# A nanobody interface on an ABM domain-containing protein

The surface that this nanobody covers on its target, an ABM domain-containing protein, runs from a helical stretch across a loop to the neighbouring strands, and mixes nonpolar side chains with polar and charged ones. Every structure and binding effect described here is computed rather than measured.

Target sequence: MIYITVKKKLKPGTAEAYLAASQAYTDATRAEPGNLFYEHYRSVDDPDTILTIEAFTDKAAGEAHVNTDHFQNGVDGDAKQYIAERPDIMYIDAADRDGWDKMSEF

Starting nanobody: DVQLQASGGGSVQAGGSLRLSCVASQNDVNLNFSGWYRQVPGSQRERVALIYLELTSYAGSVEGRFTISRDNAKNSIYLQMNNLKPEDSAVYYCRAPELGDYWGQGTQVTVSS

Computed backbone of the complex, before any changes:
Amino acid sequence: MIYITVKKKLKPGTAEAYLAASQAYTDATRAEPGNLFYEHYRSVDDPDTILTIEAFTDKAAGEAHVNTDHFQNGVDGDAKQYIAERPDIMYIDAADRDGWDKMSEF
Amino acid sequence: DVQLQASGGGSVQAGGSLRLSCVASQNDVNLNFSGWYRQVPGSQRERVALIYLELTSYAGSVEGRFTISRDNAKNSIYLQMNNLKPEDSAVYYCRAPELGDYWGQGTQVTVSS
């Protein structure tokens, strides 16, 4: 599994506009056969921070994602206008994983 | 002020190899998303190779022959071109689209049969 997380600091008060404008890119990414998930979460402590988590089945699926028209036209599409500074990003090759597990404690 | 400098072009025989380099200035250019394009006179620039973090993509015509790489310590990307064909003859450009549309100066690659 290729796992990517992106921390995006937005222009003040634009989180809902960002999420609305990012929907087309989100839908296109979720339609990729190799996409496991593509999800946005808003920070409780800073409502202008969005965490995006995304996963692809393997490196080939991740490379297919980079080769898509929607990726090459620009990550986030029109929602990029609301980003205030260069996002933080982590890339993890978790070869022994294929998605979420359930916690045994619940 | 961002400058991208492509180098390493030249003339080779078909089946030969070249290695292109692209060096960004010290101006905070993020090369995590970057790539190589080429142009033949009278045609549009075509995408040759992209790198995004540890993910790569290639035009079908160069897949298996060309390899893109990045060295963050040298603020550089590279294109290793093996088994060159006459149809690979073009001016090669590097690009870093983050924070603007940065194009390198082109470097000529000429492959003779």
């Amino acid at each position: 599994m290729i796992y990517i997380t992106v921390k995006k600091k937005l222009k003040p008060g634009t989180a809902e506009a960002y999420l609305a404008a990012s929907q087309a890119y989100t839908d296109a990414t979720r339609a990729e056969p190799g996409n496991l998930f593509y999800e946005h979460y808003r920070s409780v402590d800073d409502p202008d921070t969005i965490l995006t988590i995304e996963a692809f089945t393997d490196k080939a699926a991740g490379e297919a994602h980079v080769n898509t028209d929607h990726f090459q036209n620009g990550v986030d599409g029109d929602a990029k206008q609301y980003i205030a500074e260069r996002p933080d990003i982590m890339y993890i090759d978790a070869a022994d994983r294929d998605g979420w597990d359930k916690m045994s404690e619940f | 002020d961002v400058q991208l400098q492509a180098s390493g072009g030249g003339s080779v025989q078909a089946g030969g190899s070249l290695r292109l380099s692209c060096v960004a200035s010290q101006n905070d250019v993020n090369l995590n998303f970057s790539g190589w394009y080429r142009q033949v006179p009278g045609s549009q620039r075509e995408r040759v190779a992209l790198i995004y973090l540890e993910l790569t993509s290639y035009a079908g015509s160069v897949e298996g022959r060309f390899t893109i790489s990045r060295d963050n310590a040298k603020n550089s990307i590279y294109l290793q071109m093996n088994n060159l064909k006459p149809e690979d003859s073009a001016v090669y450009y590097c690009r870093a689209p983050e924070l603007g549309d940065y194009w390198g100066q082109g470097t000529q690659v000429t492959v003779s049969s």

Residues are numbered sequentially along each chain, not by an antibody scheme. Initially, the binder's CDR2 loop lies across target E63, V66, F71, I89 and Y91, while CDR1 reaches target F71 and R86. Each variant is made from the best design so far, called the parent.

## CDR2 and the adjoining surface

The first variant combines Y52W, T56K and E98D. Binder Y52 rests on target V66 and F71, T56 hydrogen-bonds to target E63 through both backbone and side chain, and E98 has no stable partner. Predicted binding is improved, and this becomes the parent. W52 additionally reaches target I4, H65 and I89, K56 keeps only the backbone bond, and D98 grazes target R86. The larger indole plausibly fills the space between helix and strands, although its effect is not isolated.

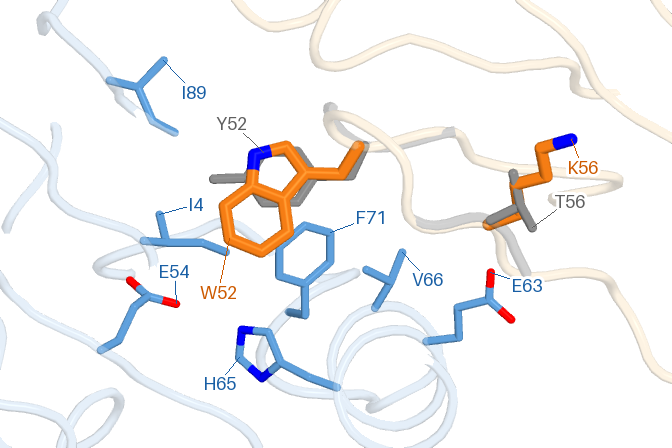
Y52W and T56K near target I4, E63, V66, F71 and I89, with old side chains gray, new ones orange and target residues blue. These views use one predicted model apiece and draw its polar contacts as dashes; the text counts only contacts that most of the models share.

W52Y, L53A and S57A alter that tryptophan, a leucine touching target I4, I89 and Y91, and a serine against target V66 and N67. The variant is predicted to bind worse and is set aside. Y52 loses target I4 and H65, A53 retains only target Y91, and binder L55 and K56 release target E63. A57 keeps its neighbours and binder F33 gains target V75, which apparently cannot offset the thinner CDR2 packing.

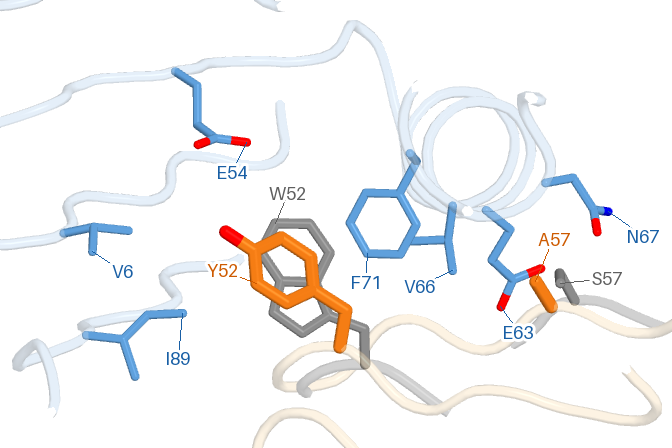
W52Y and S57A beside target E63, V66, N67, F71 and I89.

E54I and K56R replace the binder glutamate lying on target Y91 and the lysine whose backbone bonds to target E63. Predicted binding is greatly reduced, so the parent stays. The complex cannot be modelled reliably, leaving no contacts to explain the loss.

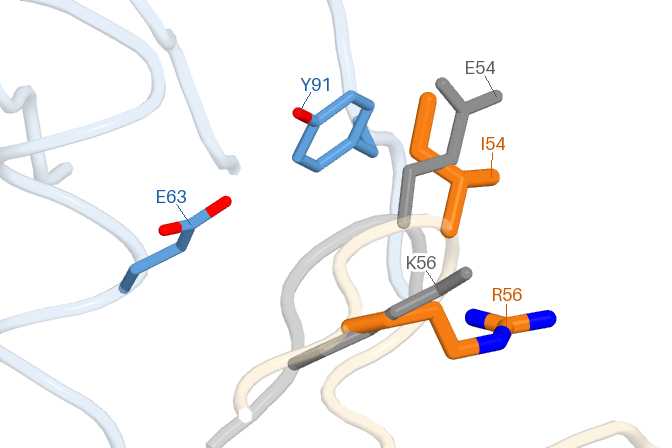
E54I and K56R with target E63 and Y91.

In CDR3, P97S changes a proline that only brushes target K80. Predicted binding is essentially unchanged, and proline is retained. Serine makes the same marginal contact, suggesting that neither side chain contributes much in this parent.

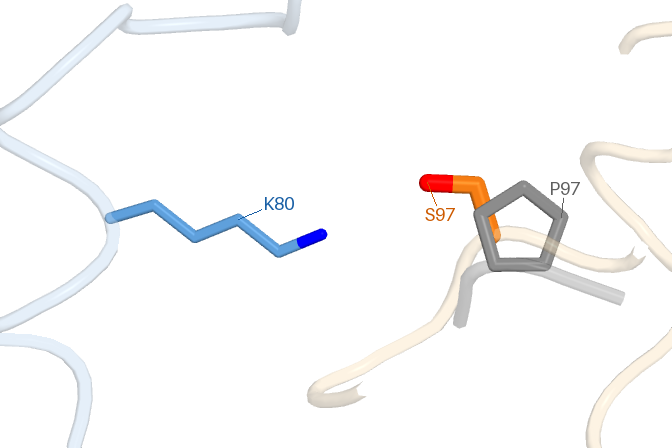
P97S next to target K80.

L53V and S57A revisit the leucine on target I4, I89 and Y91 and the serine on target V66 and N67. The modelled interface improves, and both are carried forward. V53 holds target I89 and Y91 but not I4, A57 preserves the serine's contacts, and binder W52 loses target H65. These contacts do not explain the gain, but the result shows that alanine is tolerated at position 57.

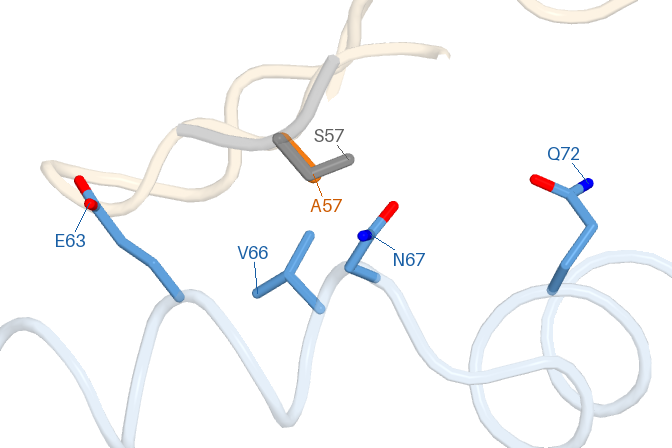
S57A among target E63, V66, N67 and Q72.

## CDR3 and CDR1 along the helix and loop

D101T removes a binder aspartate that sits near the like charge of target D76. The result is a far poorer predicted binder and is not kept. T101 finds no lasting contact, and backbone hydrogen bonds disappear between binder D28 and target R86, and between binder P97 and D98 and target K80. The aspartate may support the shape of CDR3, outweighing any repulsion.

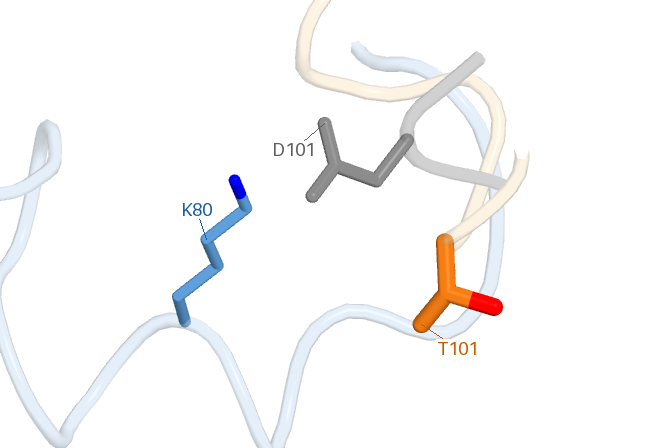
D101T shown with target K80.

The next variant pairs D101T with F33L, at a CDR1 phenylalanine touching target F71 and V75. Predicted binding is reduced, and the parent stands. L33 touches only target F71, the backbone bonds to target K80 vanish again, and binder V53 leaves target I89. Given its effect alone, D101T is the likelier cause.

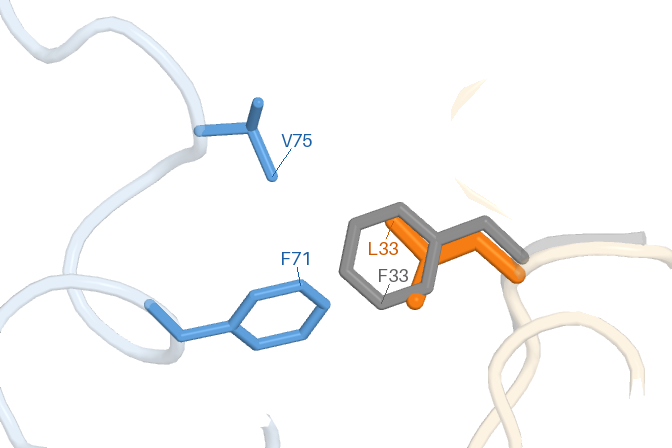
F33L beside target F71 and V75.

N30S, N32T and P97I come together. Binder N30 lies against target R86, N32 has no regular partner, and P97 now rests on target V75 with a backbone bond to target K80. This variant is predicted to bind better and becomes the parent. S30 stays on target R86, T32 remains unengaged, and I97 merely skims target K80, so the contacts offer no clear reason.

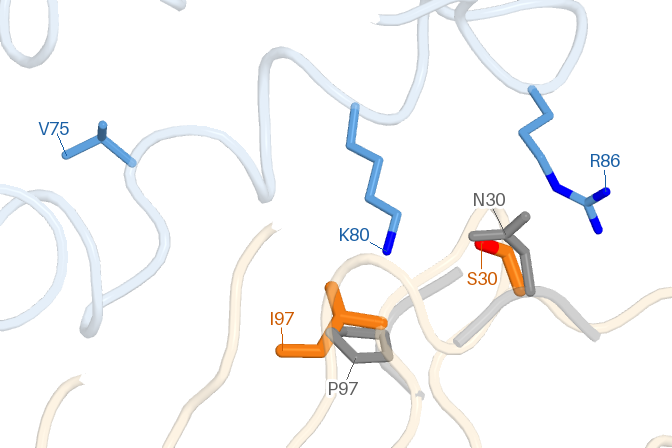
P97I and N30S with target V75, K80 and R86.

## The nonpolar patch and the neighbouring loop

W52R and V53A change the tryptophan on target I4, V66, F71 and I89 and the valine on target I89 and Y91. The modelled interface deteriorates sharply, and both are dropped. R52 forms a salt bridge with target E54 but loses target I4 and I89, A53 hardly reaches the strand, and binder R47 and L50 leave target Q72. An ion pair seems a poor exchange for this nonpolar packing.

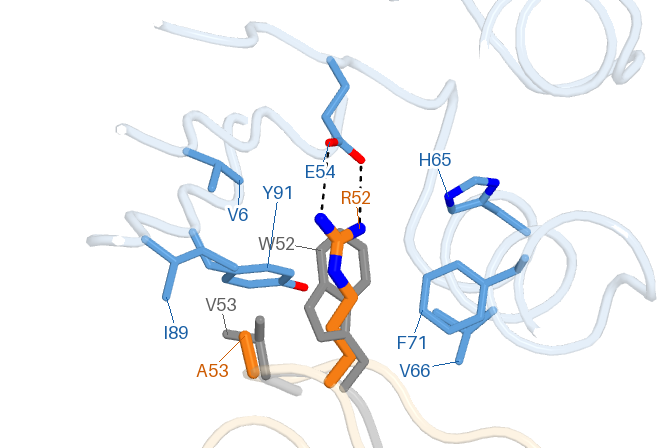
W52R and V53A near target E54, V66, F71, I89 and Y91.

L99E puts a charge in place of the CDR3 leucine lying along target I83, E85 and R86. Predicted binding is reduced, so leucine stays. E99 still touches target R86 and hydrogen-bonds to its backbone, but abandons the other partners. Lost packing and the nearby acidic target E85 probably outweigh the new bond.

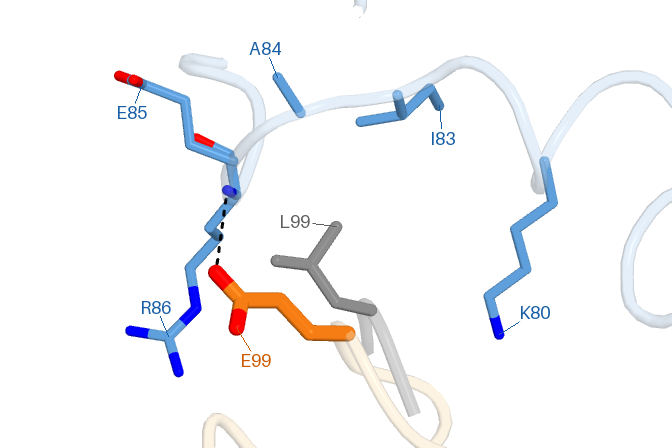
L99E against target K80, I83, A84, E85 and R86.

F33L now appears alone, in a parent whose F33 touches only target F71. It gives a better predicted binder and is adopted. L33 keeps that contact, and binder L50 now also meets target F71. The smaller side chain may let both leucines settle around the ring.

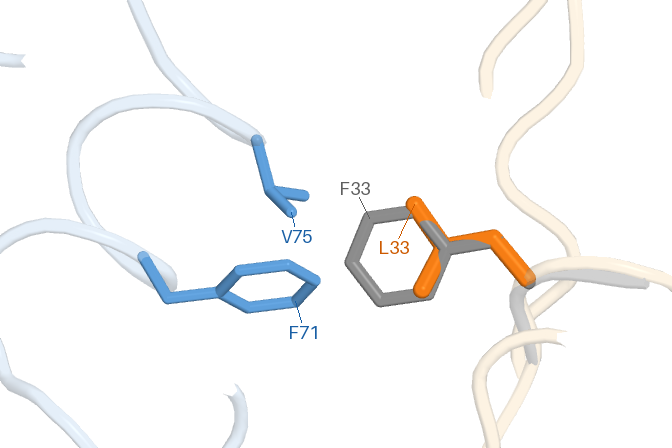
F33L with target F71 and V75.

S30L and L99V alter the serine on target R86 and the leucine spanning target I83, E85 and R86. The pair is predicted to bind worse and is discarded. L30 has no persistent contact, and the shorter V99 misses target I83. Either loss could be responsible.

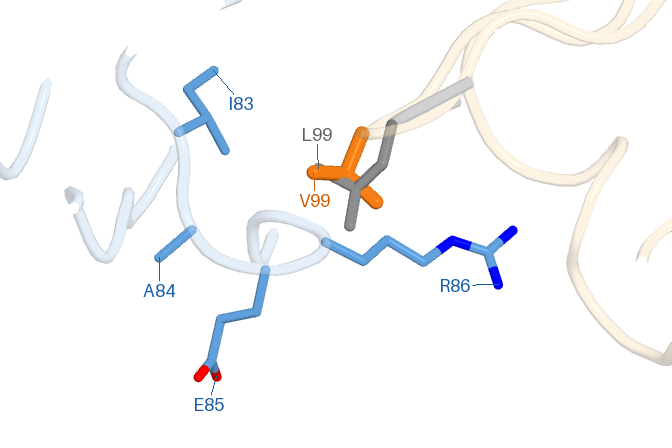
L99V along target I83, A84, E85 and R86.

V29S, L33I and L55A affect a valine grazing target R86, the leucine on target F71, and a leucine nestled among target G62, E63, V66 and Y91. Predicted binding falls steeply, and none is kept. No dependable binding arrangement emerges. Shortening binder L55 could leave a cavity, but the substitutions cannot be separated.

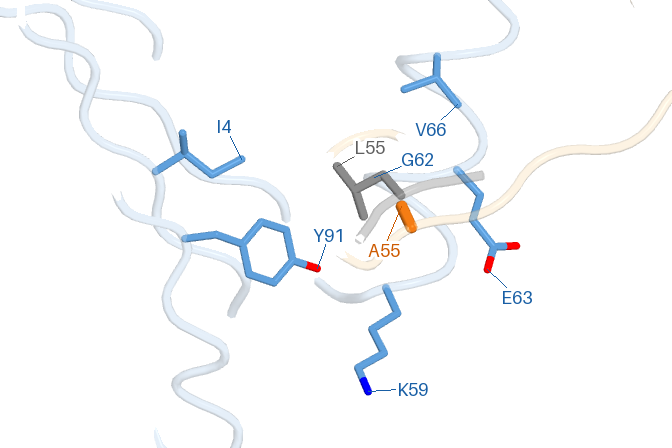
L55A among target G62, E63, V66 and Y91.

W52N and R95I replace the tryptophan on target I4, V66, F71 and I89 and a CDR3 arginine salt-bridged to target D76. The variant is a much poorer predicted binder, leaving the parent in place. N52 retains only target V66 and F71, I95 has no stable partner, and binder I97 loses a contact it now makes with target V75. Both the lost packing and the lost ion pair may matter.

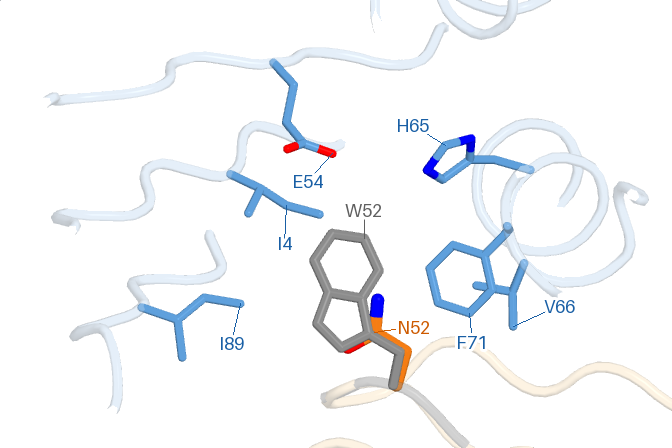
W52N near target I4, V66, F71 and I89.

L55Y, R95H and L99F introduce rings at the leucine between target V66 and Y91, the arginine paired with target D76, and the leucine on target I83, E85 and R86. Predicted binding is strongly reduced, and the parent is retained. The binder's placement is uncertain, so crowding and a broken salt bridge remain conjectures.

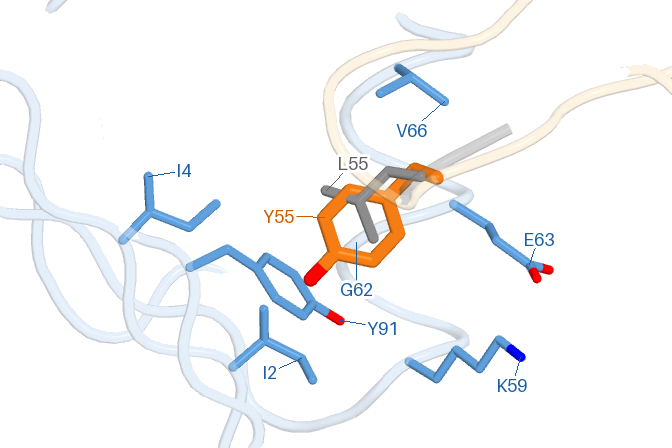
L55Y with target I4, G62, E63, V66 and Y91.

L33M, W52M and K56L change the leucine on target F71, the tryptophan spanning helix and strands, and the lysine backbone-bonded to target E63. The modelled interface deteriorates greatly, and the variant is rejected. M33 adds target V75 and L56 keeps the backbone bond, but M52 loses target I4 and I89. Flexible methionine probably cannot replace the broad indole, although the other substitutions may contribute.

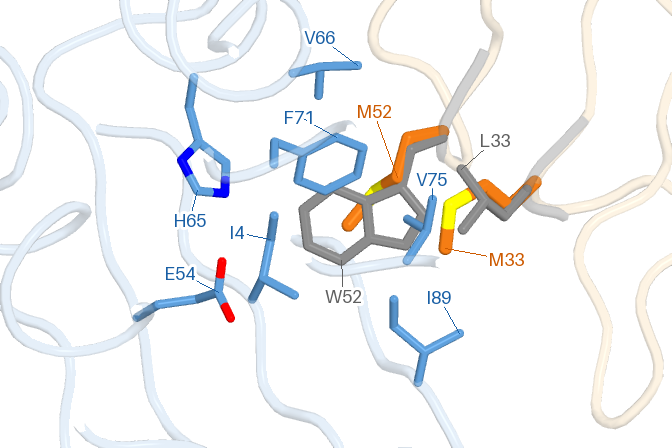
W52M and L33M beside target I4, V66, F71, V75 and I89.

## The assembled interface

The best design carries N30S, N32T, F33L, Y52W, L53V, T56K, S57A, P97I and E98D. It is predicted to bind far better than the starting nanobody, and its interface is modelled with confidence.

Final sequence: DVQLQASGGGSVQAGGSLRLSCVASQNDVSLTLSGWYRQVPGSQRERVALIWVELKAYAGSVEGRFTISRDNAKNSIYLQMNNLKPEDSAVYYCRAIDLGDYWGQGTQVTVSS

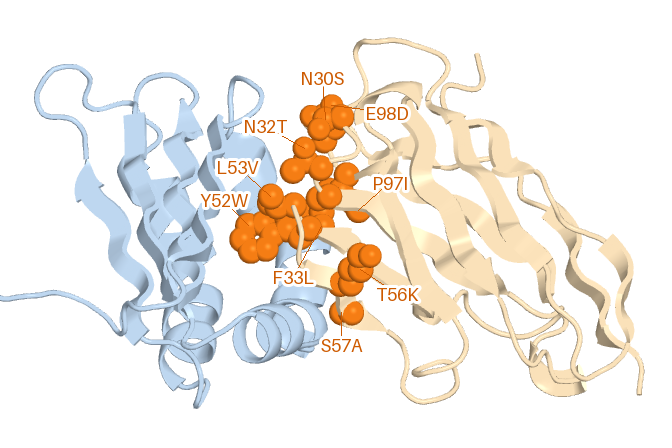
The final complex, with the target pale blue, the binder pale orange and side chains that differ from the start as orange spheres.

The predictions favor a nonpolar centre built on CDR2. Binder W52 spans target I4, V66, F71 and I89, V53 covers target I89 and Y91, and L55 sits between target V66 and Y91. Leucine at binder position 33 joins L50 against target F71. Position 56 bonds to target E63 through its backbone, and alanine suffices at 57.

Around this centre, the favored design has leucine at 99 along the target loop, R95 paired with target D76, and D28, S30 and D98 engaging target R86. The predictions also favor keeping binder D101 despite its like-charged neighbour. Single substitutions argue against threonine at 101 and glutamate at 99. Replacing binder W52, E54, L55 or R95 is also disfavored, though that evidence comes only from combined substitutions.